A tryptophan sits near one end of a largely helical site on the target, an S-type pyocin domain-containing protein. The site combines nonpolar side chains with several arginines, and the design facing it is a 64-residue minibinder with two helices.

Target sequence: MTLSGSRQIPGWSQCIFTLIVLMVKRHTRRFGELEDNKLMIERLEKILTNKLTATDIDKRFYTHEIRELERYRMLGIPDDVNDKSVWNDAHTATLEDFKINEKTQPLYTSEAEDAYIKAELKNSLGSK

Starting binder: MSLSFEERQKKFLKFLKKLMSMIKKKKNADEKDKEKLQKEIDEYFDKGLDDHYELIWYIIDNDQ

This is the structural model for those sequences.
Amino acid sequence: MTLSGSRQIPGWSQCIFTLIVLMVKRHTRRFGELEDNKLMIERLEKILTNKLTATDIDKRFYTHEIRELERYRMLGIPDDVNDKSVWNDAHTATLEDFKINEKTQPLYTSEAEDAYIKAELKNSLGSK
Amino acid sequence: MSLSFEERQKKFLKFLKKLMSMIKKKKNADEKDKEKLQKEIDEYFDKGLDDHYELIWYIIDNDQ
């Protein structure tokens, strides 16, 4: 679809991507300061300012996060609540929506996954 | 809701234009005002998500 508003809003693509980044931040914020999400959001910020080109991983990440946000909202869960009882079902349903096998089509760069693991190890060792 | 696709698109464009204007206003504002402006942005954004999620998804699906 060619959205008729693309000619009526200067920087249409940048405006849409700004909206995408806001939605991703809204959803990921509910889970706290997770290092994988932090690094992926930093990538999206660079993409927004044309300092980085979006990859398939970036597209899977933000598409997944904003669909999952919609699911939580449709379930009536406030945006700032981390309801652990629904996470697995929402995550799995969202992967199924986009026919993603997380093992062969990652949602996170290897750098973001490594940062998450490193942070979890540090917290585990430091919180004895 | 029986609004046509064109009517929903027009409302979404109006929402997007205003949201971007509010973000620009905050960017240019004095630091003392930014917290209030951010709260206004958050409230407008929240309503916009509820009102426009179908069109947002249509755009994202076509971006894939």
């Amino acid at each position: 679809m060619t959205l008729s508003g693309s000619r009526q809003i200067p920087g249409w693509s940048q405006c849409i991507f700004t909206l995408i980044v806001l939605m991703v931040k809204r959803h990921t914020r509910r889970f706290g300061e997770l290092e994988d999400n932090k690094l992926m959001i930093e990538r999206l910020e660079k993409i927004l300012t044309n300092k980085l080109t979006a990859t398939d991983i970036d597209k899977r990440f933000y598409t997944h996060e904003i669909r999952e946000l919609e699911r939580y909202r449709m379930l009536g869960i406030p945006d700032d609540v981390n309801d652990k009882s629904v996470w697995n079902d929402a995550h799995t349903a969202t992967l199924e929506d986009f026919k993603i096998n997380e093992k062969t089509q990652p949602l996170y760069t290897s750098e973001a996954e490594d940062a998450y693991i490193k942070a979890e190890l540090k917290n585990s060792l430091g919180s004895k | 809701m029986s609004l046509s696709f064109e009517e929903r698109q027009k409302k979404f464009l109006k929402f997007l234009k205003k949201l971007m204007s509010m973000i620009k206003k905050k960017k240019n504002a004095d630091e003392k005002d930014k917290e209030k402006l951010q709260k206004e942005i958050d409230e407008y954004f929240d309503k916009g998500l509820d009102d426009h999620y179908e069109l947002i998804w249509y755009i994202i699906d076509n971006d894939q």

All structures and binding effects here are computed predictions, not measurements. Each candidate makes substitutions in the running best, initially the starting binder, and only improvements carry forward.

Is changing Leu16 to Ala, Lys17 to Asn, Asp42 to Gln and Tyr53 to Asn an upgrade? No, a large predicted downgrade. Binder Leu16 normally rests against target Trp12, Cys15 and Ile16, while binder Asp42 pairs with target Arg26. Losing these contacts may matter, but the candidate cannot be reliably placed.

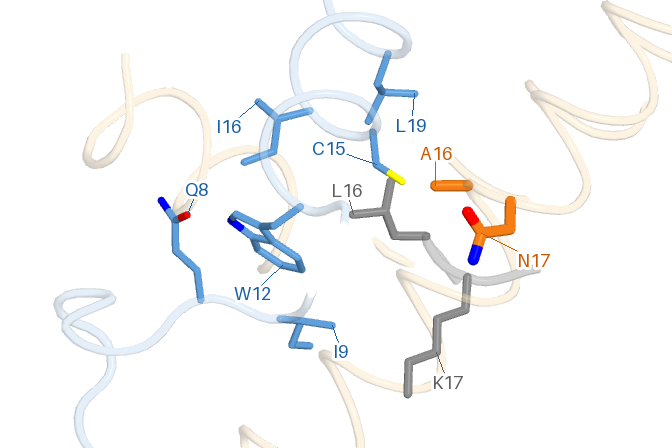
Leu16 to Ala and Lys17 to Asn (old side chains gray, new orange) beside target Trp12, Cys15 and Ile16 (blue). In every panel, a dashed line is a polar contact in that particular model; the text counts only contacts that most of the models share.

What is the effect of Lys10 to Glu, Leu13 to Lys, Phe45 to Leu and Asp63 to Ile on predicted binding? Positive, and all four carry forward. Binder Ile63 packs against target Tyr62 and Thr63, where aspartate only grazed Tyr62. This may outweigh the smaller residue 45 losing target Leu19 and Met23, though no substitution is tested alone.

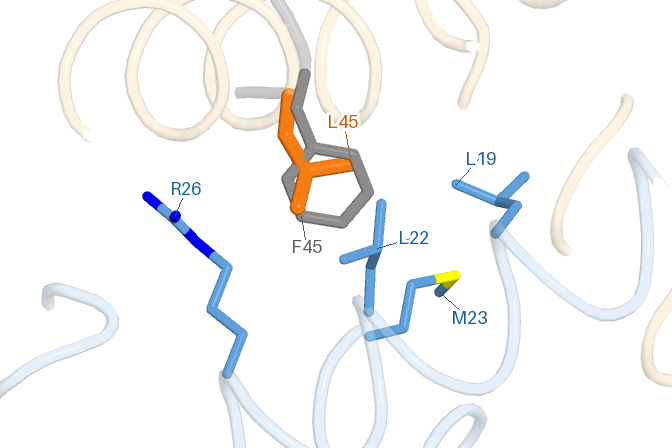
Phe45 to Leu beside target Leu19, Leu22, Met23 and Arg26.

How do Leu49 to Arg, Tyr58 to Ile and Ile60 to Trp alter the interaction? It is predicted to be greatly diminished. Binder Arg49 gains a salt bridge to target Asp79 but brings positive charge close to target Arg26 and Arg73, a plausible source of repulsion.

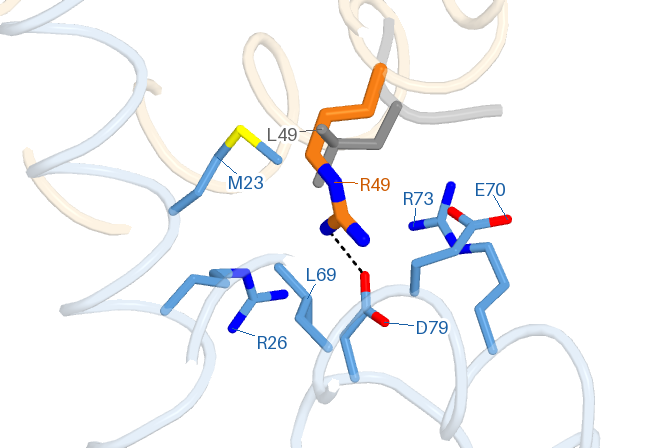
Leu49 to Arg beside target Arg26, Arg73 and Asp79.

Is changing Phe12 to Tyr, Ile60 to Arg and Ile63 to Met an upgrade? No, a steep computed downgrade, without a dependable pose. Binder Phe12 lies against target Trp12, Ile16 and Leu19, and binder Ile60 against target Ile66, Arg67 and Phe98. A hydroxyl or charge may suit these mostly oily patches poorly.

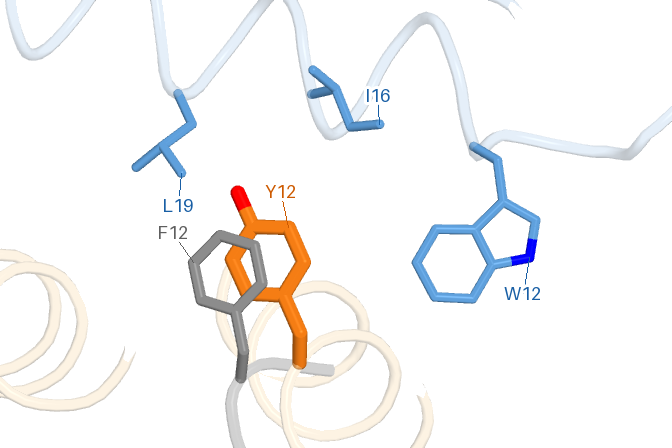
Phe12 to Tyr beside target Trp12, Ile16 and Leu19.

What effect do Phe5 to Ser, Phe15 to Val, Met20 to Ala and Ile63 to Tyr have on modelled binding? Strongly negative. Shrinking binder Phe5 and Met20 could remove packing against target Leu3, Cys15 and Thr18, but the candidate's placement is too uncertain to tell.

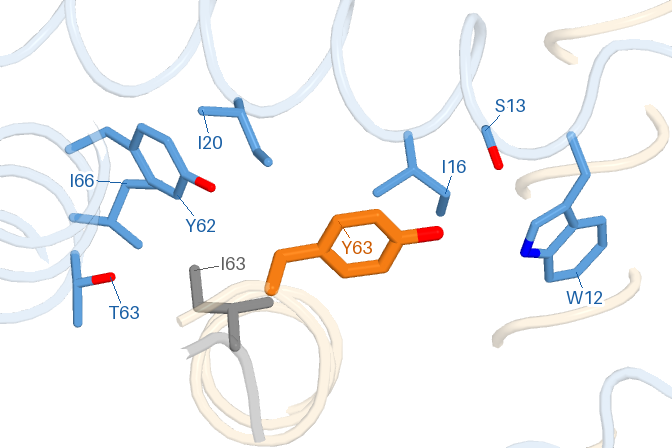
Ile63 to Tyr beside target Ile16, Tyr62 and Thr63.

How do Phe5 to Tyr, Asp42 to Gln and Asp61 to Glu alter the interaction? They leave it essentially unaltered in the prediction. Binder Gln42 adds a hydrogen bond to target Arg26, perhaps offsetting lost packing on target Leu3 and a lost salt bridge to target Arg67.

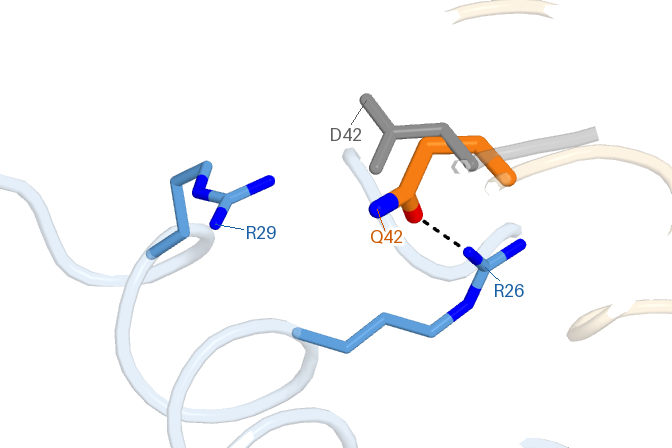
Asp42 to Gln beside target Arg26 and Arg29.

Is changing Phe12 to Asn, Tyr58 to Phe and Asn62 to Phe an upgrade? No, a large predicted downgrade. The binder shifts, and its small, polar Asn12 gives up target Trp12, Ile16 and Leu19. Binder Phe62 reaches target Ile16, apparently too little to compensate.

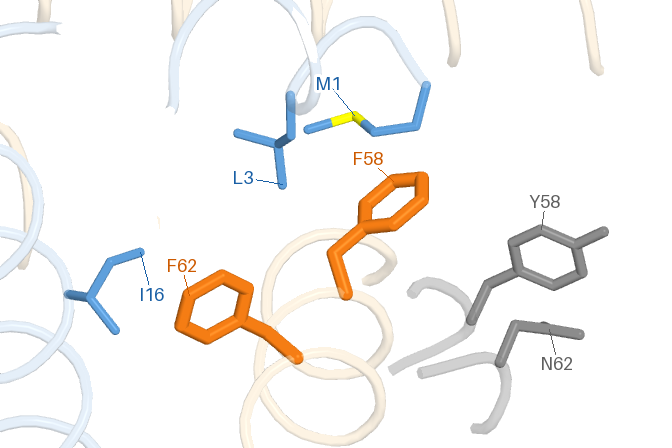
Asn62 to Phe and Tyr58 to Phe near target Met1, Leu3 and Ile16, with the old binder laid onto the new pose.

What does Leu49 to Glu do to predicted binding? The effect is strongly negative. The glutamate forms salt bridges with target Arg26 and Arg73, but binder Asp46 and Asp50 lose bonds to that same Arg73. Leucine probably fits better because it packs against target Met23 without competing with neighboring acids.

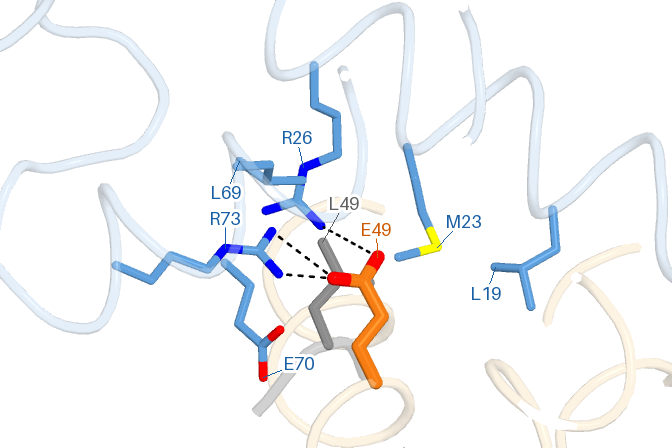
Leu49 to Glu beside target Met23, Arg26 and Arg73.

How does Tyr53 to Phe alter the interaction? The modelled interaction is enhanced, and the substitution is kept. Tyrosine lay against target Met74, whereas phenylalanine settles among target Met23, Leu69, Glu70 and Arg73. Removing the hydroxyl likely makes the ring easier to bury. Binder Trp57 also regains target Thr63 and Ile66, although some nearby contacts lapse.

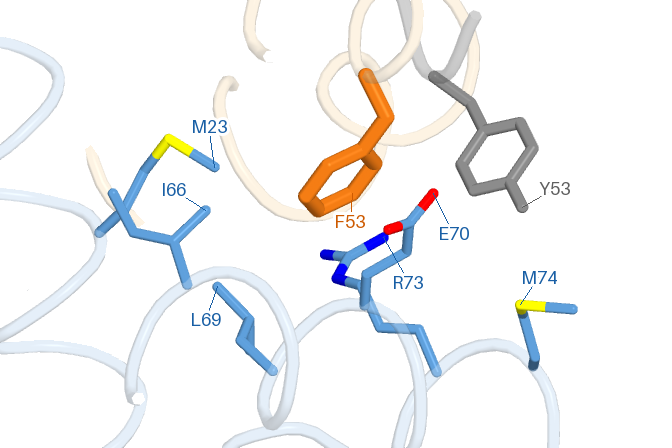
Tyr53 to Phe beside target Met23, Leu69, Glu70, Arg73 and Met74.

Is changing Phe12 to Tyr, Asp42 to Arg, Asp46 to Tyr and Asn62 to Phe an upgrade? No, a severe computed downgrade, with no trustworthy placement. The binder loses acids that paired with target Arg26, Arg29 and Arg73. Its Tyr12 is also suspect, having appeared in another poorly placed candidate.

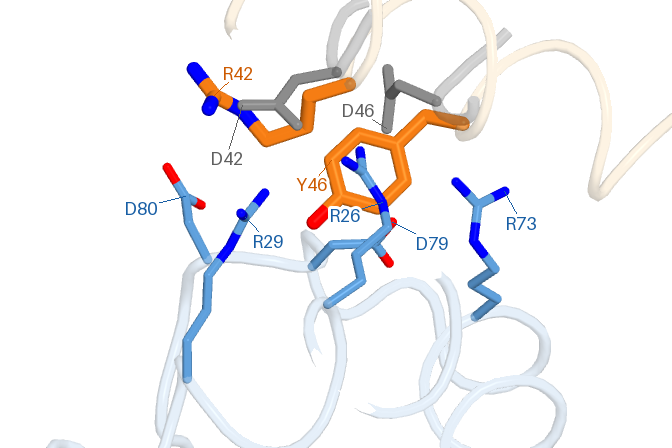
Asp46 to Tyr and Asp42 to Arg near target Arg26, Arg29 and Arg73, with the candidate laid onto the earlier pose.

What is the effect of Ile23 to Leu, Asp46 to Glu and Ile59 to Ser on expected binding? Strongly negative. Binder residue 23 leaves target Leu22, and binder residue 46 leaves target Arg73. The binder shifts and its Phe12 loses its packing, which may explain the drop without identifying the substitution responsible.

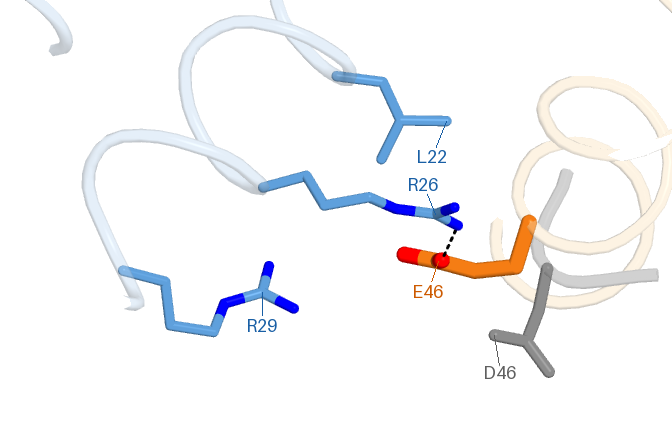
Asp46 to Glu near target Leu22, Arg26 and Arg29, with the old binder laid onto the new pose.

How do Glu10 to Arg, Lys13 to Ser, Leu49 to Ile and Gln64 to Lys alter the interaction? The predicted interaction is diminished. Binder Ile49 keeps leucine's partners, so the cost may lie elsewhere: binder residue 64 loses its hydrogen bond to target Thr63, and binder Asp42 its salt bridge to target Arg26.

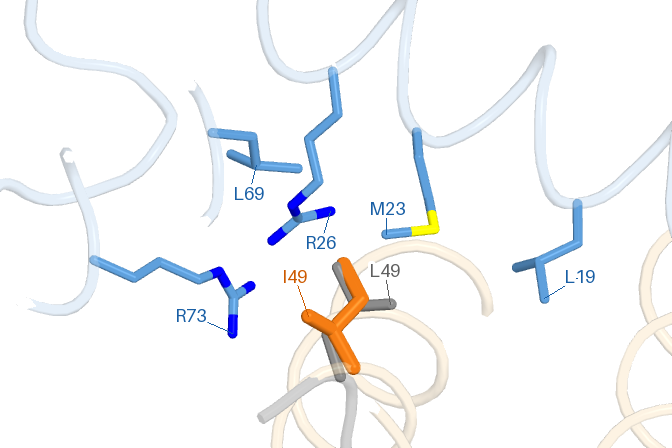
Leu49 to Ile beside target Met23, Arg26 and Arg73.

Is Lys39 to Arg an upgrade? No, more of a sidegrade in predicted binding. The charge is conserved, and neither side chain makes lasting contact with the target.

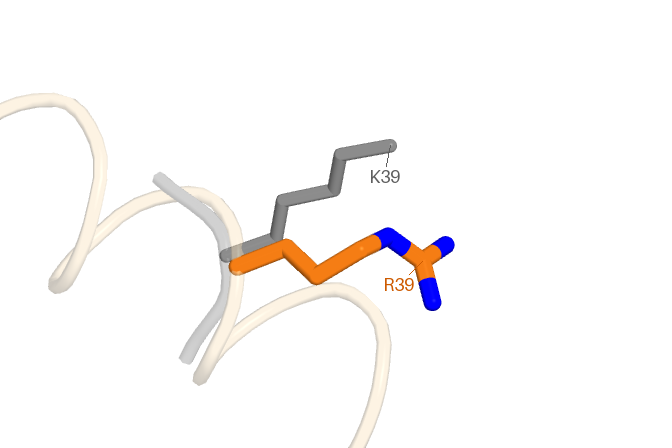
Lys39 to Arg, with no target residue close enough to draw.

What effect do Lys13 to Asn, Met20 to Ile, Asn62 to Met and Gln64 to Asp have on computed binding? Neutral. Binder Ile20 retains target Cys15 and Thr18. Binder Met62 picks up target Trp12 as binder Phe12 and Leu16 lose it, suggesting a roughly even trade.

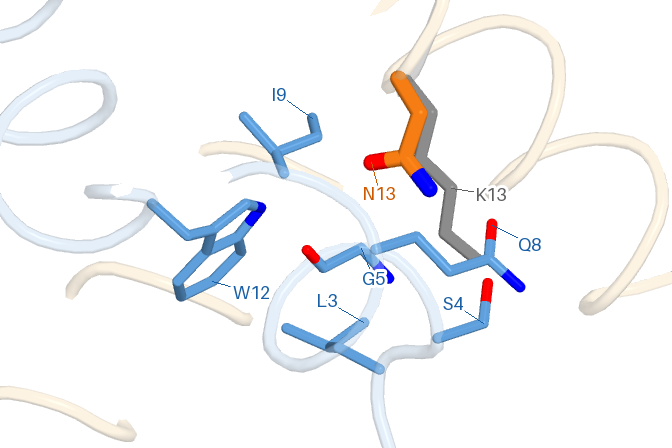
Lys13 to Asn beside target Gln8, Ile9 and Trp12.

How do Tyr44 to His, Asp46 to Glu and Ile59 to Ser alter the interaction? It is predicted to be enhanced, making this the running best. Binder His44 has no steady target contact, Glu46 gives up aspartate's salt bridges, and Ser59 still touches target Ile16, so the direct contacts do not explain the gain. Added packing by binder Ile60 and Ile63 may help. Glu46 and Ser59 fared badly alongside Ile23 to Leu, so context appears to matter.

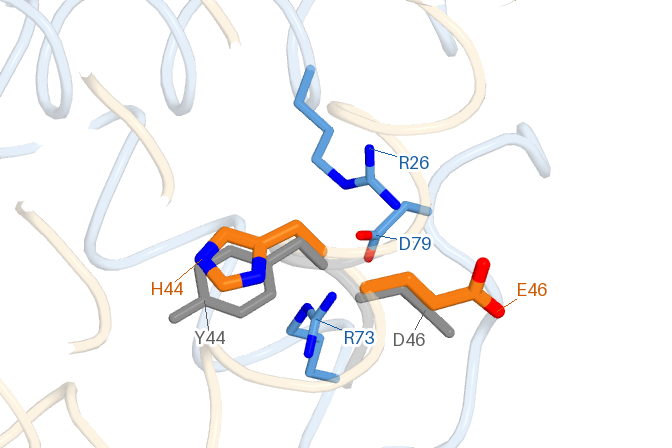
Asp46 to Glu and Tyr44 to His, with target Arg26, Arg73 and Asp79.

Is Leu55 to Thr an upgrade? No, a large predicted downgrade. Neither residue steadily touches the target, yet the binder moves and its Phe12 loses target Trp12. Threonine is less suited to helices and may disturb the binder's own fold.

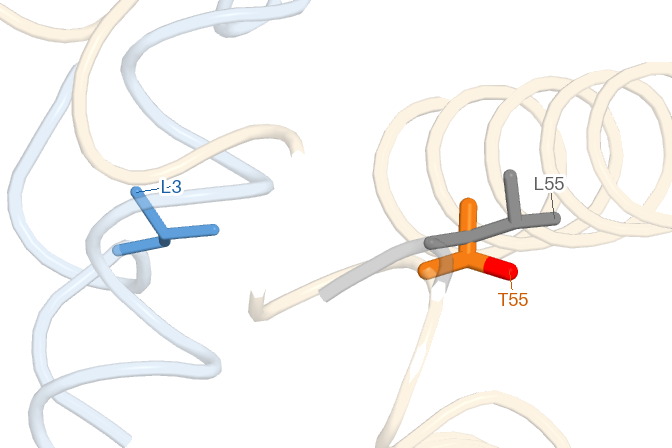
Leu55 to Thr, with target Leu3.

What is the effect of Glu46 to Lys on predicted binding? Neutral. Both residues make a backbone hydrogen bond to target Arg73, which probably explains why reversing the charge matters little.

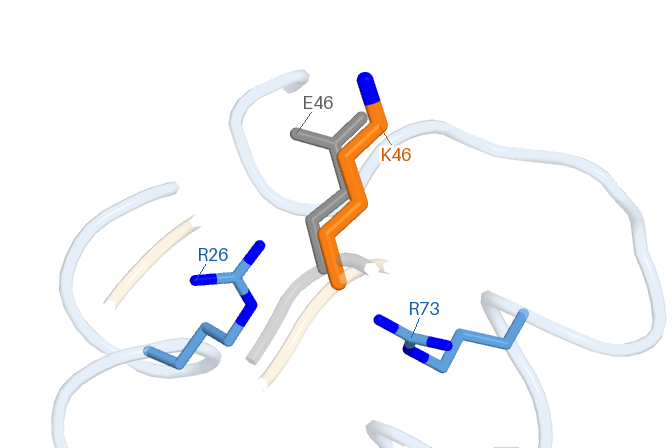
Glu46 to Lys beside target Arg26 and Arg73.

The overall best design carries Lys10 to Glu, Leu13 to Lys, Tyr44 to His, Phe45 to Leu, Asp46 to Glu, Tyr53 to Phe, Ile59 to Ser and Asp63 to Ile. Its interface is confidently modelled, and its predicted binding is far better than the starting binder's.

Final binder: MSLSFEERQEKFKKFLKKLMSMIKKKKNADEKDKEKLQKEIDEHLEKGLDDHFELIWYSIDNIQ

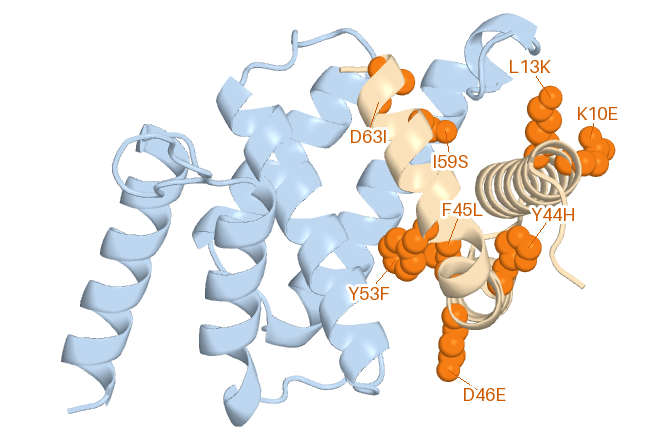
The final complex, with the target pale blue, the binder pale orange and side chains that differ from the start as orange spheres.

The predictions favor a nonpolar face spanning both binder helices. On the first, Phe12 and Leu16 cover target Trp12, Ile16 and Leu19, with binder Met20 and Ile23 extending the strip. On the second, Leu49, Phe53 and Ile56 gather around target Met23, while binder Trp57 and Ile60 cover target Ile66. Single substitutions give the clearest preferences: phenylalanine over tyrosine at 53, leucine over glutamate at 49, and leucine over threonine at 55, away from direct contact.

Around that face, the favored design pairs binder Asp42 and Asp50 with target arginines and hydrogen-bonds binder Gln64 to target Tyr62 and Thr63, while binder position 46 accepts either charge. The predictions discourage charge at binder position 49, even when it offers salt bridges. More tentatively, because those substitutions come in groups, they discourage added polarity at 12, smaller side chains at 16 and 20, and bulky or charged ones at 60.